User: How does a nanobody grip a mostly helical surface where charged side chains lie among hydrophobic patches? The target is phosphoribosyl-ATP pyrophosphatase from Bacillota.

Target sequence: MEDVLTELYEVVTQRHENPQEGSYTCYLFDQGLDKILKKVGEESAETIIAAKNGIKEDTVGEISDLLFHLVVMMKNEGITPDDVKAELSKRHQKSGNLKKFHQVDKNT

Starting nanobody: EVQLVESGGGLVQAGGSLRLSCAASGSIFSRNYMGWYRQAPGKQRVVVASINHKGSADYSNSVKGRFTISRDNAKNTVYLQMNSLKPEDTAVYYCWLEQIFSGVYWGQGTQVTVSS

Predicted complex (target, then binder):
């Protein structure tokens, strides 16, 4: 079972590979990195505003829009969901070692 | 399922103006992207303008300063105000709506013809 981040990356990838269909996603790739980064910054600001306003549904919406634009950026730069997951998994393993100081960690 | 109906096309003299409308109906999520593409005879569809649910707009370089996209979320309708029209703007104009994961939907197109 794939997570939503991987599924979103696949959707964005299909739109990248079919530019003749046209869409907002295709427009972003056509404009390139500077436009995509500007949109990431804008959605980051909207997320902050929504969180300060305290309405959960709005905040969830803005977080979702930010994630979408981050995934567009990732595709444009050749970064996969697995790259991000591998980095986070590495950090989690270090956090877990603090509780088992008397045993050899078989999984490291 | 989403249905899009364009209106407002027609014949106009160079330098003139037209206003296109596109009404969307069906299973529409509030956080969507709408816009216009156009297709001139023998050419590929190209983006004209897009707009997000908050009214933030983007334009192709060929229409910046002449065209304005807007939307009325209560009516699920997008508009394209086209000023200072040129013969090069002659095309079929297609309305579209994009919902992340749900897909991209297209209208049937409306003809805009700009005579010199």
């Amino acid at each position: 079972m794939e997570d939503v981040l991987t599924e979103l990356y696949e959707v964005v990838t299909q739109r990248h590979e079919n530019p003749q269909e046209g869409s907002y996603t295709c427009y972003l790739f056509d404009q390139g990195l500077d436009k995509i980064l500007k949109k990431v910054g804008e959605e980051s600001a909207e997320t902050i505003i929504a969180a300060k306003n305290g309405i959960k549904e709005d905040t969830v919406g803005e977080i979702s829009d930010l994630l979408f634009h981050l995934v567009v950026m990732m595709k444009n730069e050749g970064i996969t969901p697995d790259d991000v997951k591998a980095e986070l998994s590495k950090r989690h393993q270090k956090s877990g070692n603090l509780k088992k100081f008397h045993q050899v960690d078989k999984n490291t | 399922e989403v249905q899009l109906v364009e209106s407002g096309g027609g014949l106009v003299q160079a330098g003139g103006s037209l206003r296109l409308s596109c009404a969307a109906s069906g299973s529409i999520f509030s956080r969507n992207y709408m816009g216009w593409y156009r297709q001139a005879p023998g050419k590929q569809r190209v983006v004209v303008a897009s707009i997000n649910h908050k009214g933030s707009a983007d334009y192709s370089n060929s229409v910046k300063g002449r065209f304005t996209i807007s939307r009325d979320n209560a009516k699920n309708t997008v508009y394209l105000q086209m000023n200072s029209l040129k013969p090069e703007d002659t095309a079929v104009y297609y309305c579209w709506l994009e919902q992340i994961f749900s897909g991209v939907y297209w209208g049937q197109g409306t003809q805009v013809t700009v005579s010199s």

Reply: It has to cover those patches while finding partners for the polar groups it buries. All structures and outcomes here are computed, not measured. Numbering runs sequentially along each chain, without an antibody scheme, and each candidate edits the incumbent, the best binder so far.

User: Take binder edits Ser30→Phe and Ile100→Gly. Ser30 has no steady contact, while Ile100, in CDR3, rests on target Phe68. Would they be expected to raise or lower binding?

Reply: Lower it sharply, most likely. The complex cannot be modelled with confidence, so new contacts are unknown. Glycine removes a hydrophobic side chain and may loosen the loop, but either edit could be responsible.

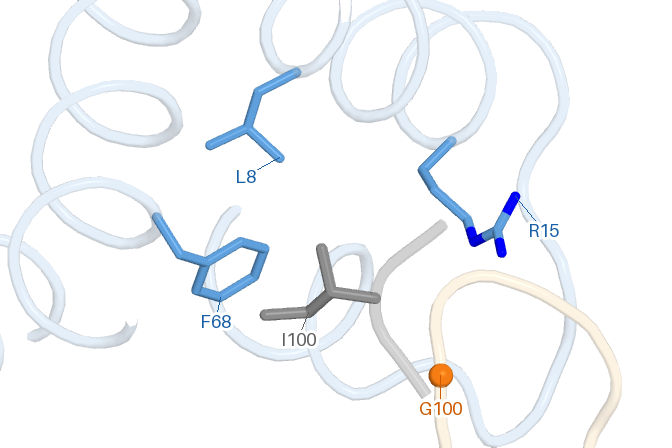
Ile100→Gly near target Leu8, Arg15 and Phe68, with the old side chain gray, the new orange and target residues blue. The close-ups each come from a single predicted structure, whose polar contacts are dashed; the discussion ignores those that don't recur across predictions.

User: Tyr33, in CDR1, lies against target Tyr24. What is the predicted binding consequence of Tyr33→Trp?

Reply: Improvement. Trp33 keeps target Tyr24 and also reaches Phe68 and His69, while the binder's Gln99 backbone gains a hydrogen bond to target Arg15. The larger ring probably covers this aromatic patch more fully. Trp33 joins the incumbent.

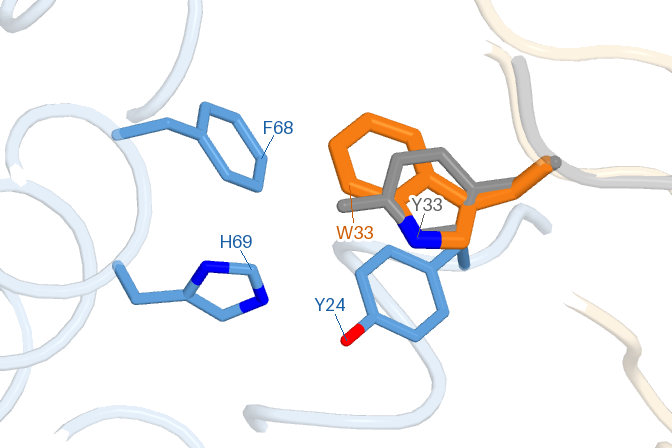
Tyr33→Trp with target Tyr24, Phe68 and His69.

User: Lys54, in CDR2, forms salt bridges with target Glu46 and Glu62, and Ile100 contacts target Phe68. Do Lys54→Arg and Ile100→Arg give better predicted affinity?

Reply: No, poorer. Arg54 adds salt bridges to target Glu43 and Asp65, but Arg100 finds no steady partner, and the binder's Glu98 loses some contacts. Placing a charge beside a hydrophobic ring may cost more than the extra bridges return.

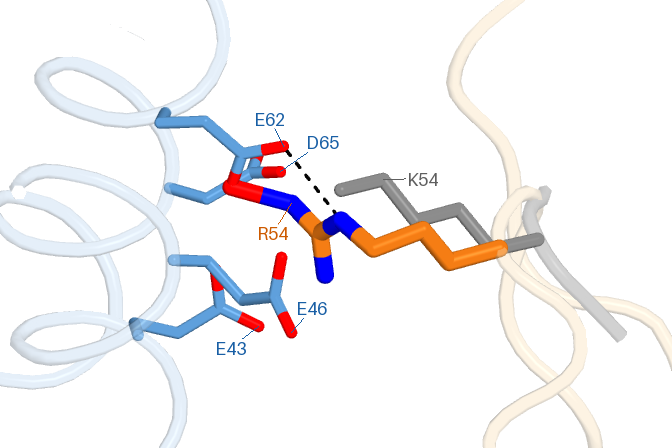
Lys54→Arg with target Glu43, Glu46, Glu62 and Asp65.

User: In CDR3, Gly103 grazes target Arg15, and Val104 sits against target Arg15 and Ser23. Should Gly103→Arg with Val104→Ala raise or lower binding?

Reply: Raise it, most likely. Arg103 only brushes target Glu21, but Ala104 makes a backbone-to-backbone hydrogen bond with that residue, and the binder's Ser102 backbone bonds to target Arg15. A smaller side chain may let the main chains approach, though neither edit is isolated. Both carry forward.

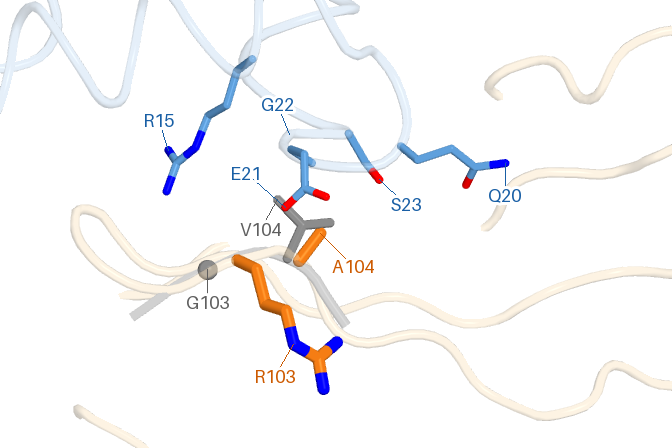
Val104→Ala and Gly103→Arg with target Arg15 and Gln20 through Ser23.

User: Ser50, in CDR2, skims target Tyr24, and Phe101, in CDR3, covers target Val4, Glu7, Leu8 and Val11. What is the forecast for Ser50→Gly with Phe101→Tyr?

Reply: Decline. Gly50 has no steady contact. Tyr101 leaves its helix patch for target Asp65 and Phe68, hydrogen bonding to the aspartate, and the binder's Trp33 loses Phe68. The hydroxyl may draw the ring away from a better, largely nonpolar seat.

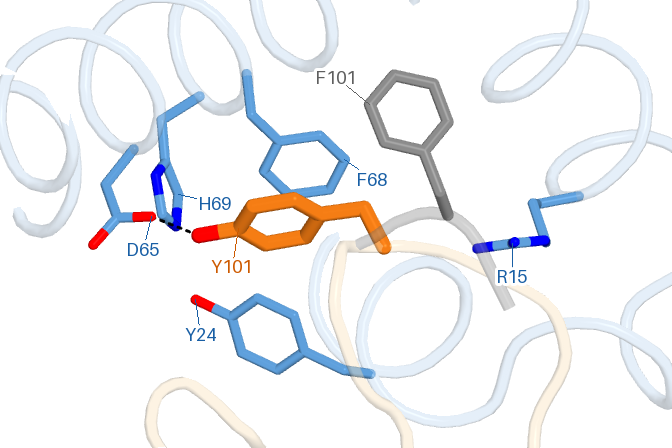
Phe101→Tyr, with the old binder laid onto the new pose, near target Asp65, Phe68 and His69.

User: Phe101 covers that same patch, and Ser102's backbone bonds to target Arg15. Is affinity predicted to improve with Phe101→Trp and Ser102→Leu?

Reply: No, it is much poorer. Leu102 keeps the backbone bond, but Trp101 contacts only target Val4 and Leu8, and the binder's Gln99 loses its bond to Arg15. The bigger ring seems to fit less well, although leucine may contribute.

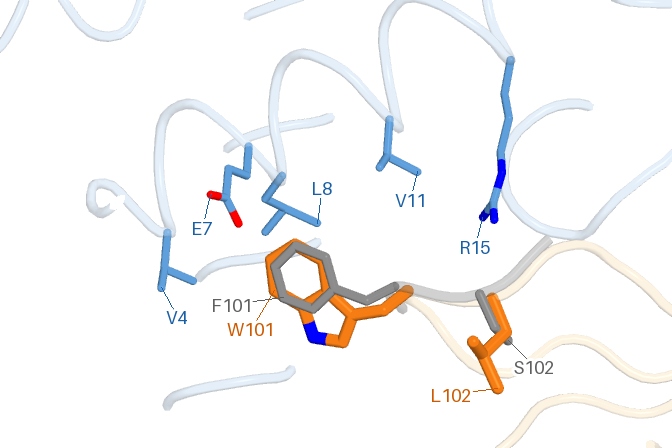
Phe101→Trp and Ser102→Leu with target Val4, Glu7, Leu8, Val11 and Arg15.

User: Phe29, in CDR1, has no steady contact, and Trp96, in CDR3, leans on target Ser23 and Tyr24. Which way would Phe29→Glu with Trp96→Thr be expected to move binding?

Reply: Up, most likely. Glu29 also lacks a partner. Thr96 gives up target Tyr24 but touches and hydrogen bonds to Ser23, and the binder's Arg103 settles against target Glu21. A small hydroxyl-bearing residue plausibly suits the serine, though Glu29 could act indirectly. Both enter the incumbent.

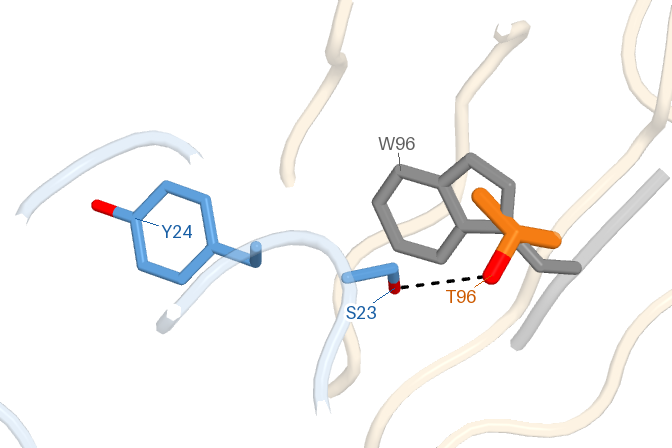
Trp96→Thr with target Ser23 and Tyr24.

User: Phe101 spans target Val4, Glu7, Leu8 and Val11, and Arg103 lies along target Glu21. What word describes the prediction for Phe101→Leu with Arg103→Leu?

Reply: Decline, and a large one. Leu103 still touches target Glu21, but Leu101 retains only Leu8. With the tyrosine and tryptophan candidates, this suggests the patch needs phenylalanine's shape as well as its hydrophobicity. Losing a positive charge near Glu21 may also matter.

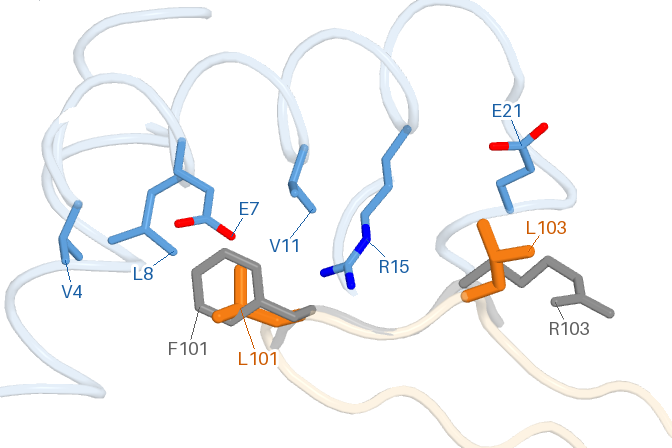
Phe101→Leu and Arg103→Leu with target Val4, Leu8, Val11 and Glu21.

User: Glu98, in CDR3, forms a salt bridge with target Arg15 and hydrogen bonds to the backbone of Ser23, Tyr24 and Thr25, plus the serine and threonine hydroxyls. Ser102's backbone bonds to Arg15. Do Glu98→Asp and Ser102→Asp improve modelled affinity?

Reply: No, it falls steeply. Asp102 keeps its backbone bond, but Asp98 loses the salt bridge and hydrogen bonds only to the target's Tyr24 backbone. One methylene shorter, it probably cannot deliver the same charge to the same place.

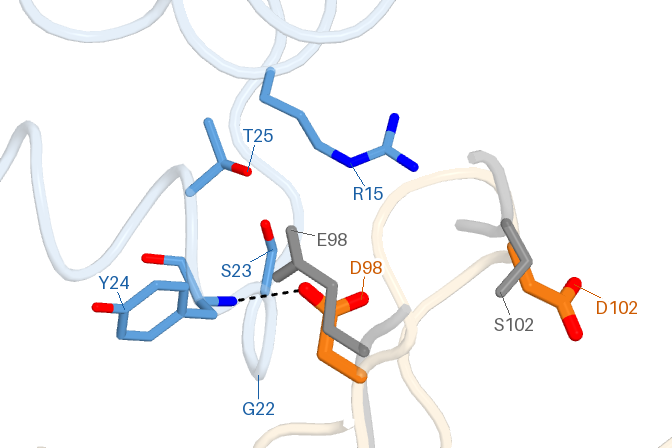
Glu98→Asp and Ser102→Asp with target Arg15 and Gly22 through Thr25.

User: Asp58, in CDR2, touches target Tyr27 and pairs with Lys35 and Lys39, while Glu98 holds its network. Would Asp58→Ser with Glu98→Asn be expected to raise or lower binding?

Reply: Lower it greatly, most likely. Ser58 manages just a hydrogen bond to target Lys35. Asn98 bonds to the backbone of target Gly22 and Tyr24 but misses Arg15. Both positions lose salt bridges, so their costs cannot be separated.

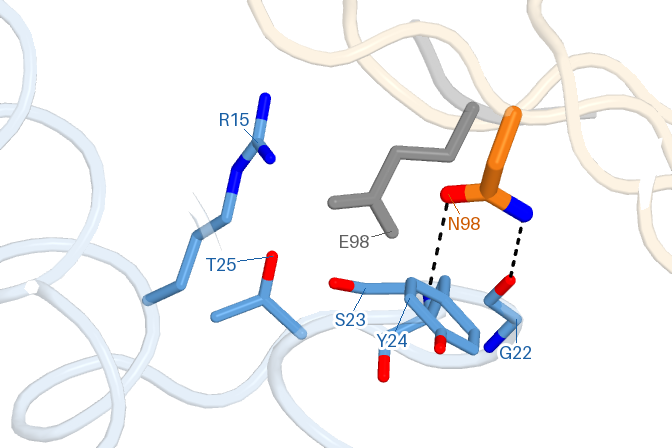
Glu98→Asn with target Arg15 and Gly22 through Thr25.

User: Trp33 contacts target Tyr24 and Phe68, and Ser102's backbone bonds to target Arg15. What is the predicted consequence of Trp33→Val with Ser102→Gln?

Reply: Decline, by a wide margin. Gln102 preserves the backbone bond, but Val33 reaches only target Tyr24. That fits the earlier suggestion that position 33 benefits from a ring large enough to reach Phe68 too.

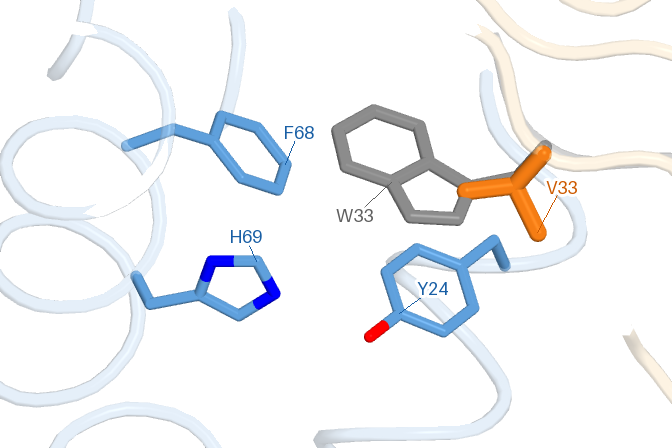
Trp33→Val with target Tyr24, Phe68 and His69.

User: Lys54 bridges target Glu46 and Glu62, and Leu97, in CDR3, grazes target Ser23. Do Lys54→Ile and Leu97→Arg give better computed affinity?

Reply: No, poorer. Arg97 likewise grazes the serine, while Ile54 only brushes target Glu46. A hydrocarbon cannot pair with carboxylates, so the missing salt bridges are a plausible cause.

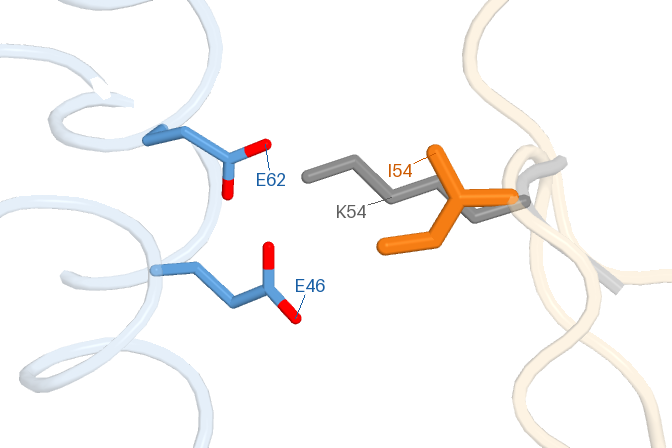
Lys54→Ile with target Glu46 and Glu62.

User: His53, in CDR2, skims target Asp65. Ile100 touches target Phe68 and bonds through its backbone to Arg15. Should His53→Met with Ile100→Phe raise or lower binding?

Reply: Lower it, most likely. Met53 has no steady partner, while Phe100 keeps both contacts and adds target Ser64 and Asp65. The binder's Glu98 loses a hydrogen bond to target Ser23, but the contacts do not clearly explain the result.

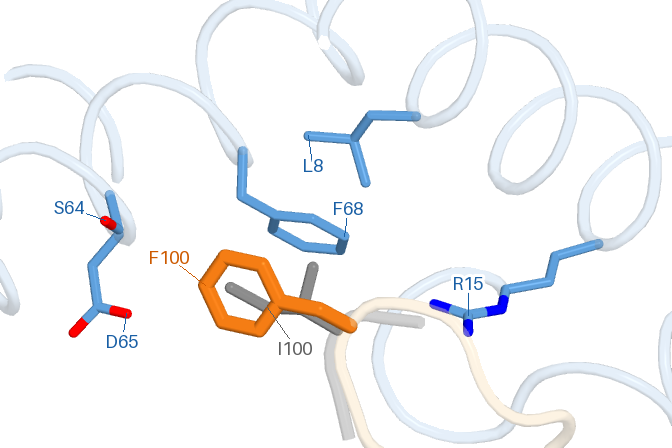
Ile100→Phe with target Arg15, Ser64, Asp65 and Phe68.

User: What verdict forecasts Lys54→Pro alone, replacing the partner of target Glu46 and Glu62?

Reply: Decline. Pro54 makes only glancing contact with either. This single edit supports a role for the lysine's charge, although proline may also strain the loop.

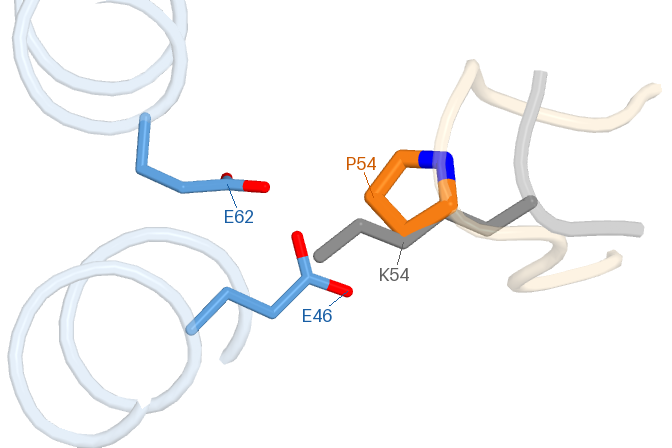
Lys54→Pro with target Glu46 and Glu62.

User: Ile100 contacts target Phe68 and Arg15. Ala104 nestles against target Gly22 and Ser23, with its backbone bonded to Glu21's. Do Ile100→Leu and Ala104→Leu give better predicted affinity?

Reply: No, far poorer. Leu100 keeps its contacts and adds target Leu8. Leu104 touches target Glu21 and Gly22 but loses the backbone bond, so its bulk may hold the chains apart.

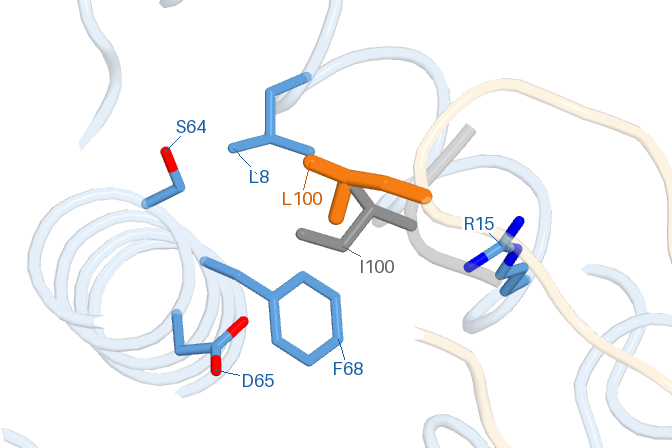
Ile100→Leu with target Leu8, Arg15 and Phe68.

User: Glu98 links target Arg15 to Ser23 through Thr25, and Arg103 rests on target Glu21. Would Glu98→Arg with Arg103→Asn be expected to raise or lower binding?

Reply: Lower it a great deal, most likely. The binder shifts position. Arg98 bonds to the backbone of target Gly22 and Ser23 and lies against Tyr24 and Tyr27, while Asn103 hardly reaches Glu21. Reversing the charge beside target Arg15 probably disrupts the network.

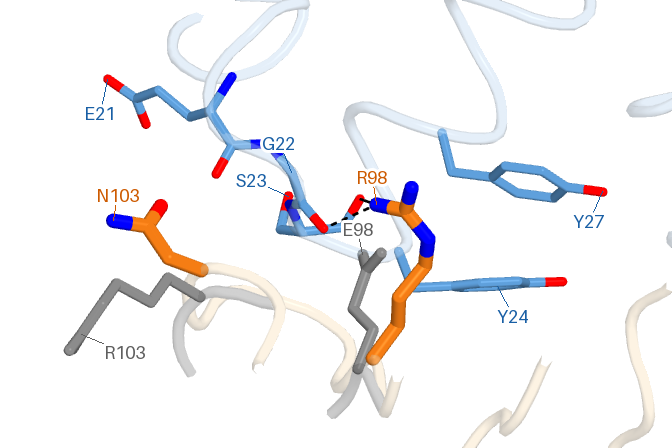
Glu98→Arg and Arg103→Asn, with the old binder laid onto the new pose, near target Glu21 through Tyr24 and Tyr27.

User: Leu97 grazes target Ser23, and Ala104 fits against target Glu21 through Ser23. What is the prediction for Leu97→Asp with Ala104→Glu?

Reply: Decline, a steep one. Asp97 has no steady contact. Glu104 hydrogen bonds to target Gly22 and Ser23 but forfeits the backbone bond with Glu21. Added negative charge near that glutamate may hurt, and Asp97 could disturb the binder's own packing.

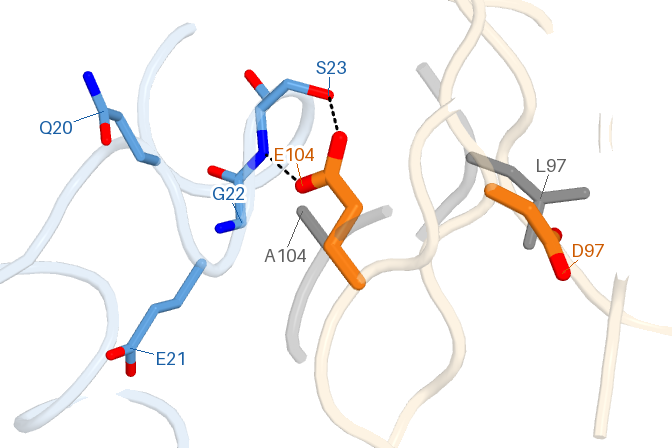
Ala104→Glu and Leu97→Asp with target Gln20 through Ser23.

User: Glu98 engages target Arg15 and Ser23 through Thr25, and Ile100 contacts target Arg15 and Phe68. Is modelled affinity better with Glu98→His and Ile100→Tyr?

Reply: No, much poorer. His98 hydrogen bonds to target Arg15 and Thr25 but lacks the salt bridge and backbone bonds. Tyr100 keeps target Phe68 and bonds to Asp65, yet loses Arg15. These scattered bonds apparently cannot replace the carboxylate's network.

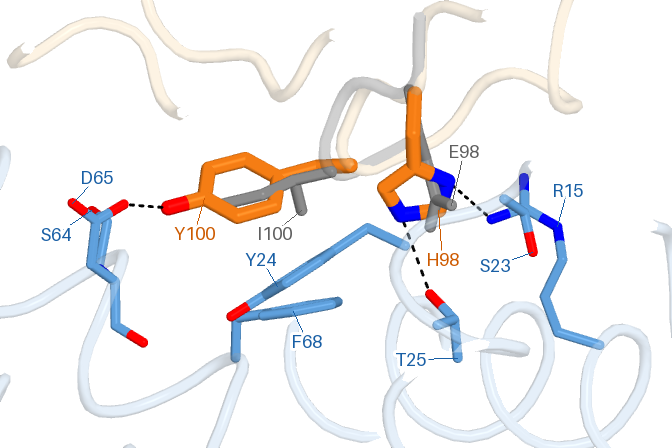
Glu98→His and Ile100→Tyr with target Arg15, Thr25, Asp65 and Phe68.

User: His53 skims target Asp65, and Ala104's backbone bonds to target Glu21. Should His53→Asp with Ala104→Pro raise or lower binding?

Reply: Lower it markedly, most likely. Asp53 puts a like charge near target Asp65. Pro104 touches target Glu21 and Gly22 but loses the backbone bond, and proline has no amide hydrogen to donate. Either could be costly.

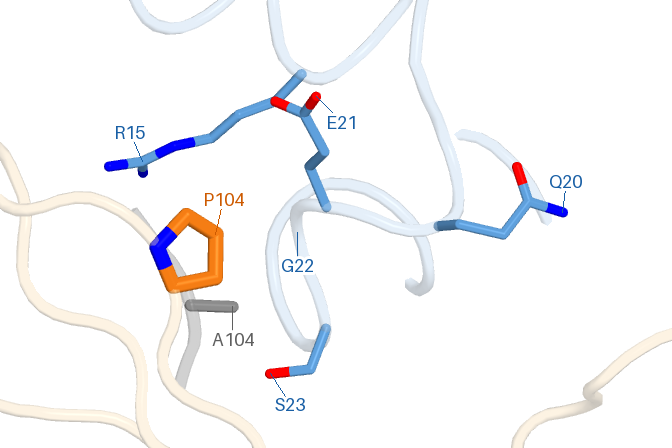
Ala104→Pro with target Arg15 and Gln20 through Ser23.

User: Which design comes out best overall?

Reply: The one carrying Phe29→Glu, Tyr33→Trp, Trp96→Thr, Gly103→Arg and Val104→Ala. It is predicted to bind far better than the start, with a confidently modelled interface.

Final nanobody: EVQLVESGGGLVQAGGSLRLSCAASGSIESRNWMGWYRQAPGKQRVVVASINHKGSADYSNSVKGRFTISRDNAKNTVYLQMNSLKPEDTAVYYCTLEQIFSRAYWGQGTQVTVSS

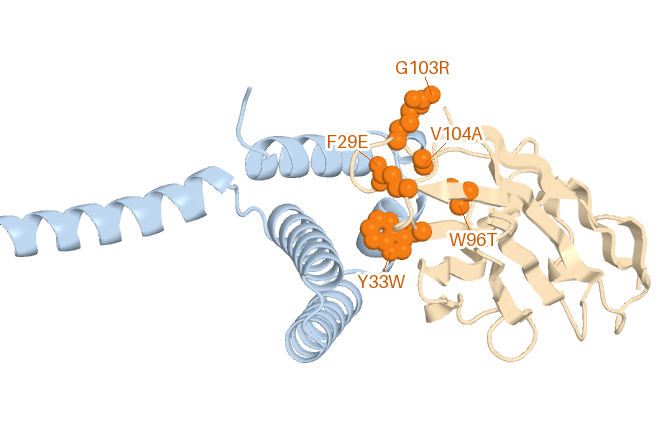
The whole final complex, with the target pale blue, the binder pale orange and side chains that differ from the start as orange spheres.

User: What does this target want from a binder?

Reply: The predictions favor a CDR3 built around Glu98, whose length and charge connect target Arg15 with Ser23 through Thr25. They favor Phe101 on the target's Val4, Leu8 and Val11 patch, Ile100 against Phe68, and Trp33 across Tyr24 and Phe68. Near target Glu21 through Ser23, they favor small residues, Thr96 and Ala104, alongside Arg103. Complementary charges complete the interface: binder Lys54 and the unedited Arg31 face the target's acidic cluster, and binder Asp58 faces Lys35 and Lys39.

They disfavor replacing Glu98 or Phe101 even with close relatives, shrinking position 33, putting bulk or proline at 104, removing the charge at 54, and setting like charges together. Only the Tyr33→Trp and Lys54→Pro effects are isolated; the other preferences are inferred from paired edits.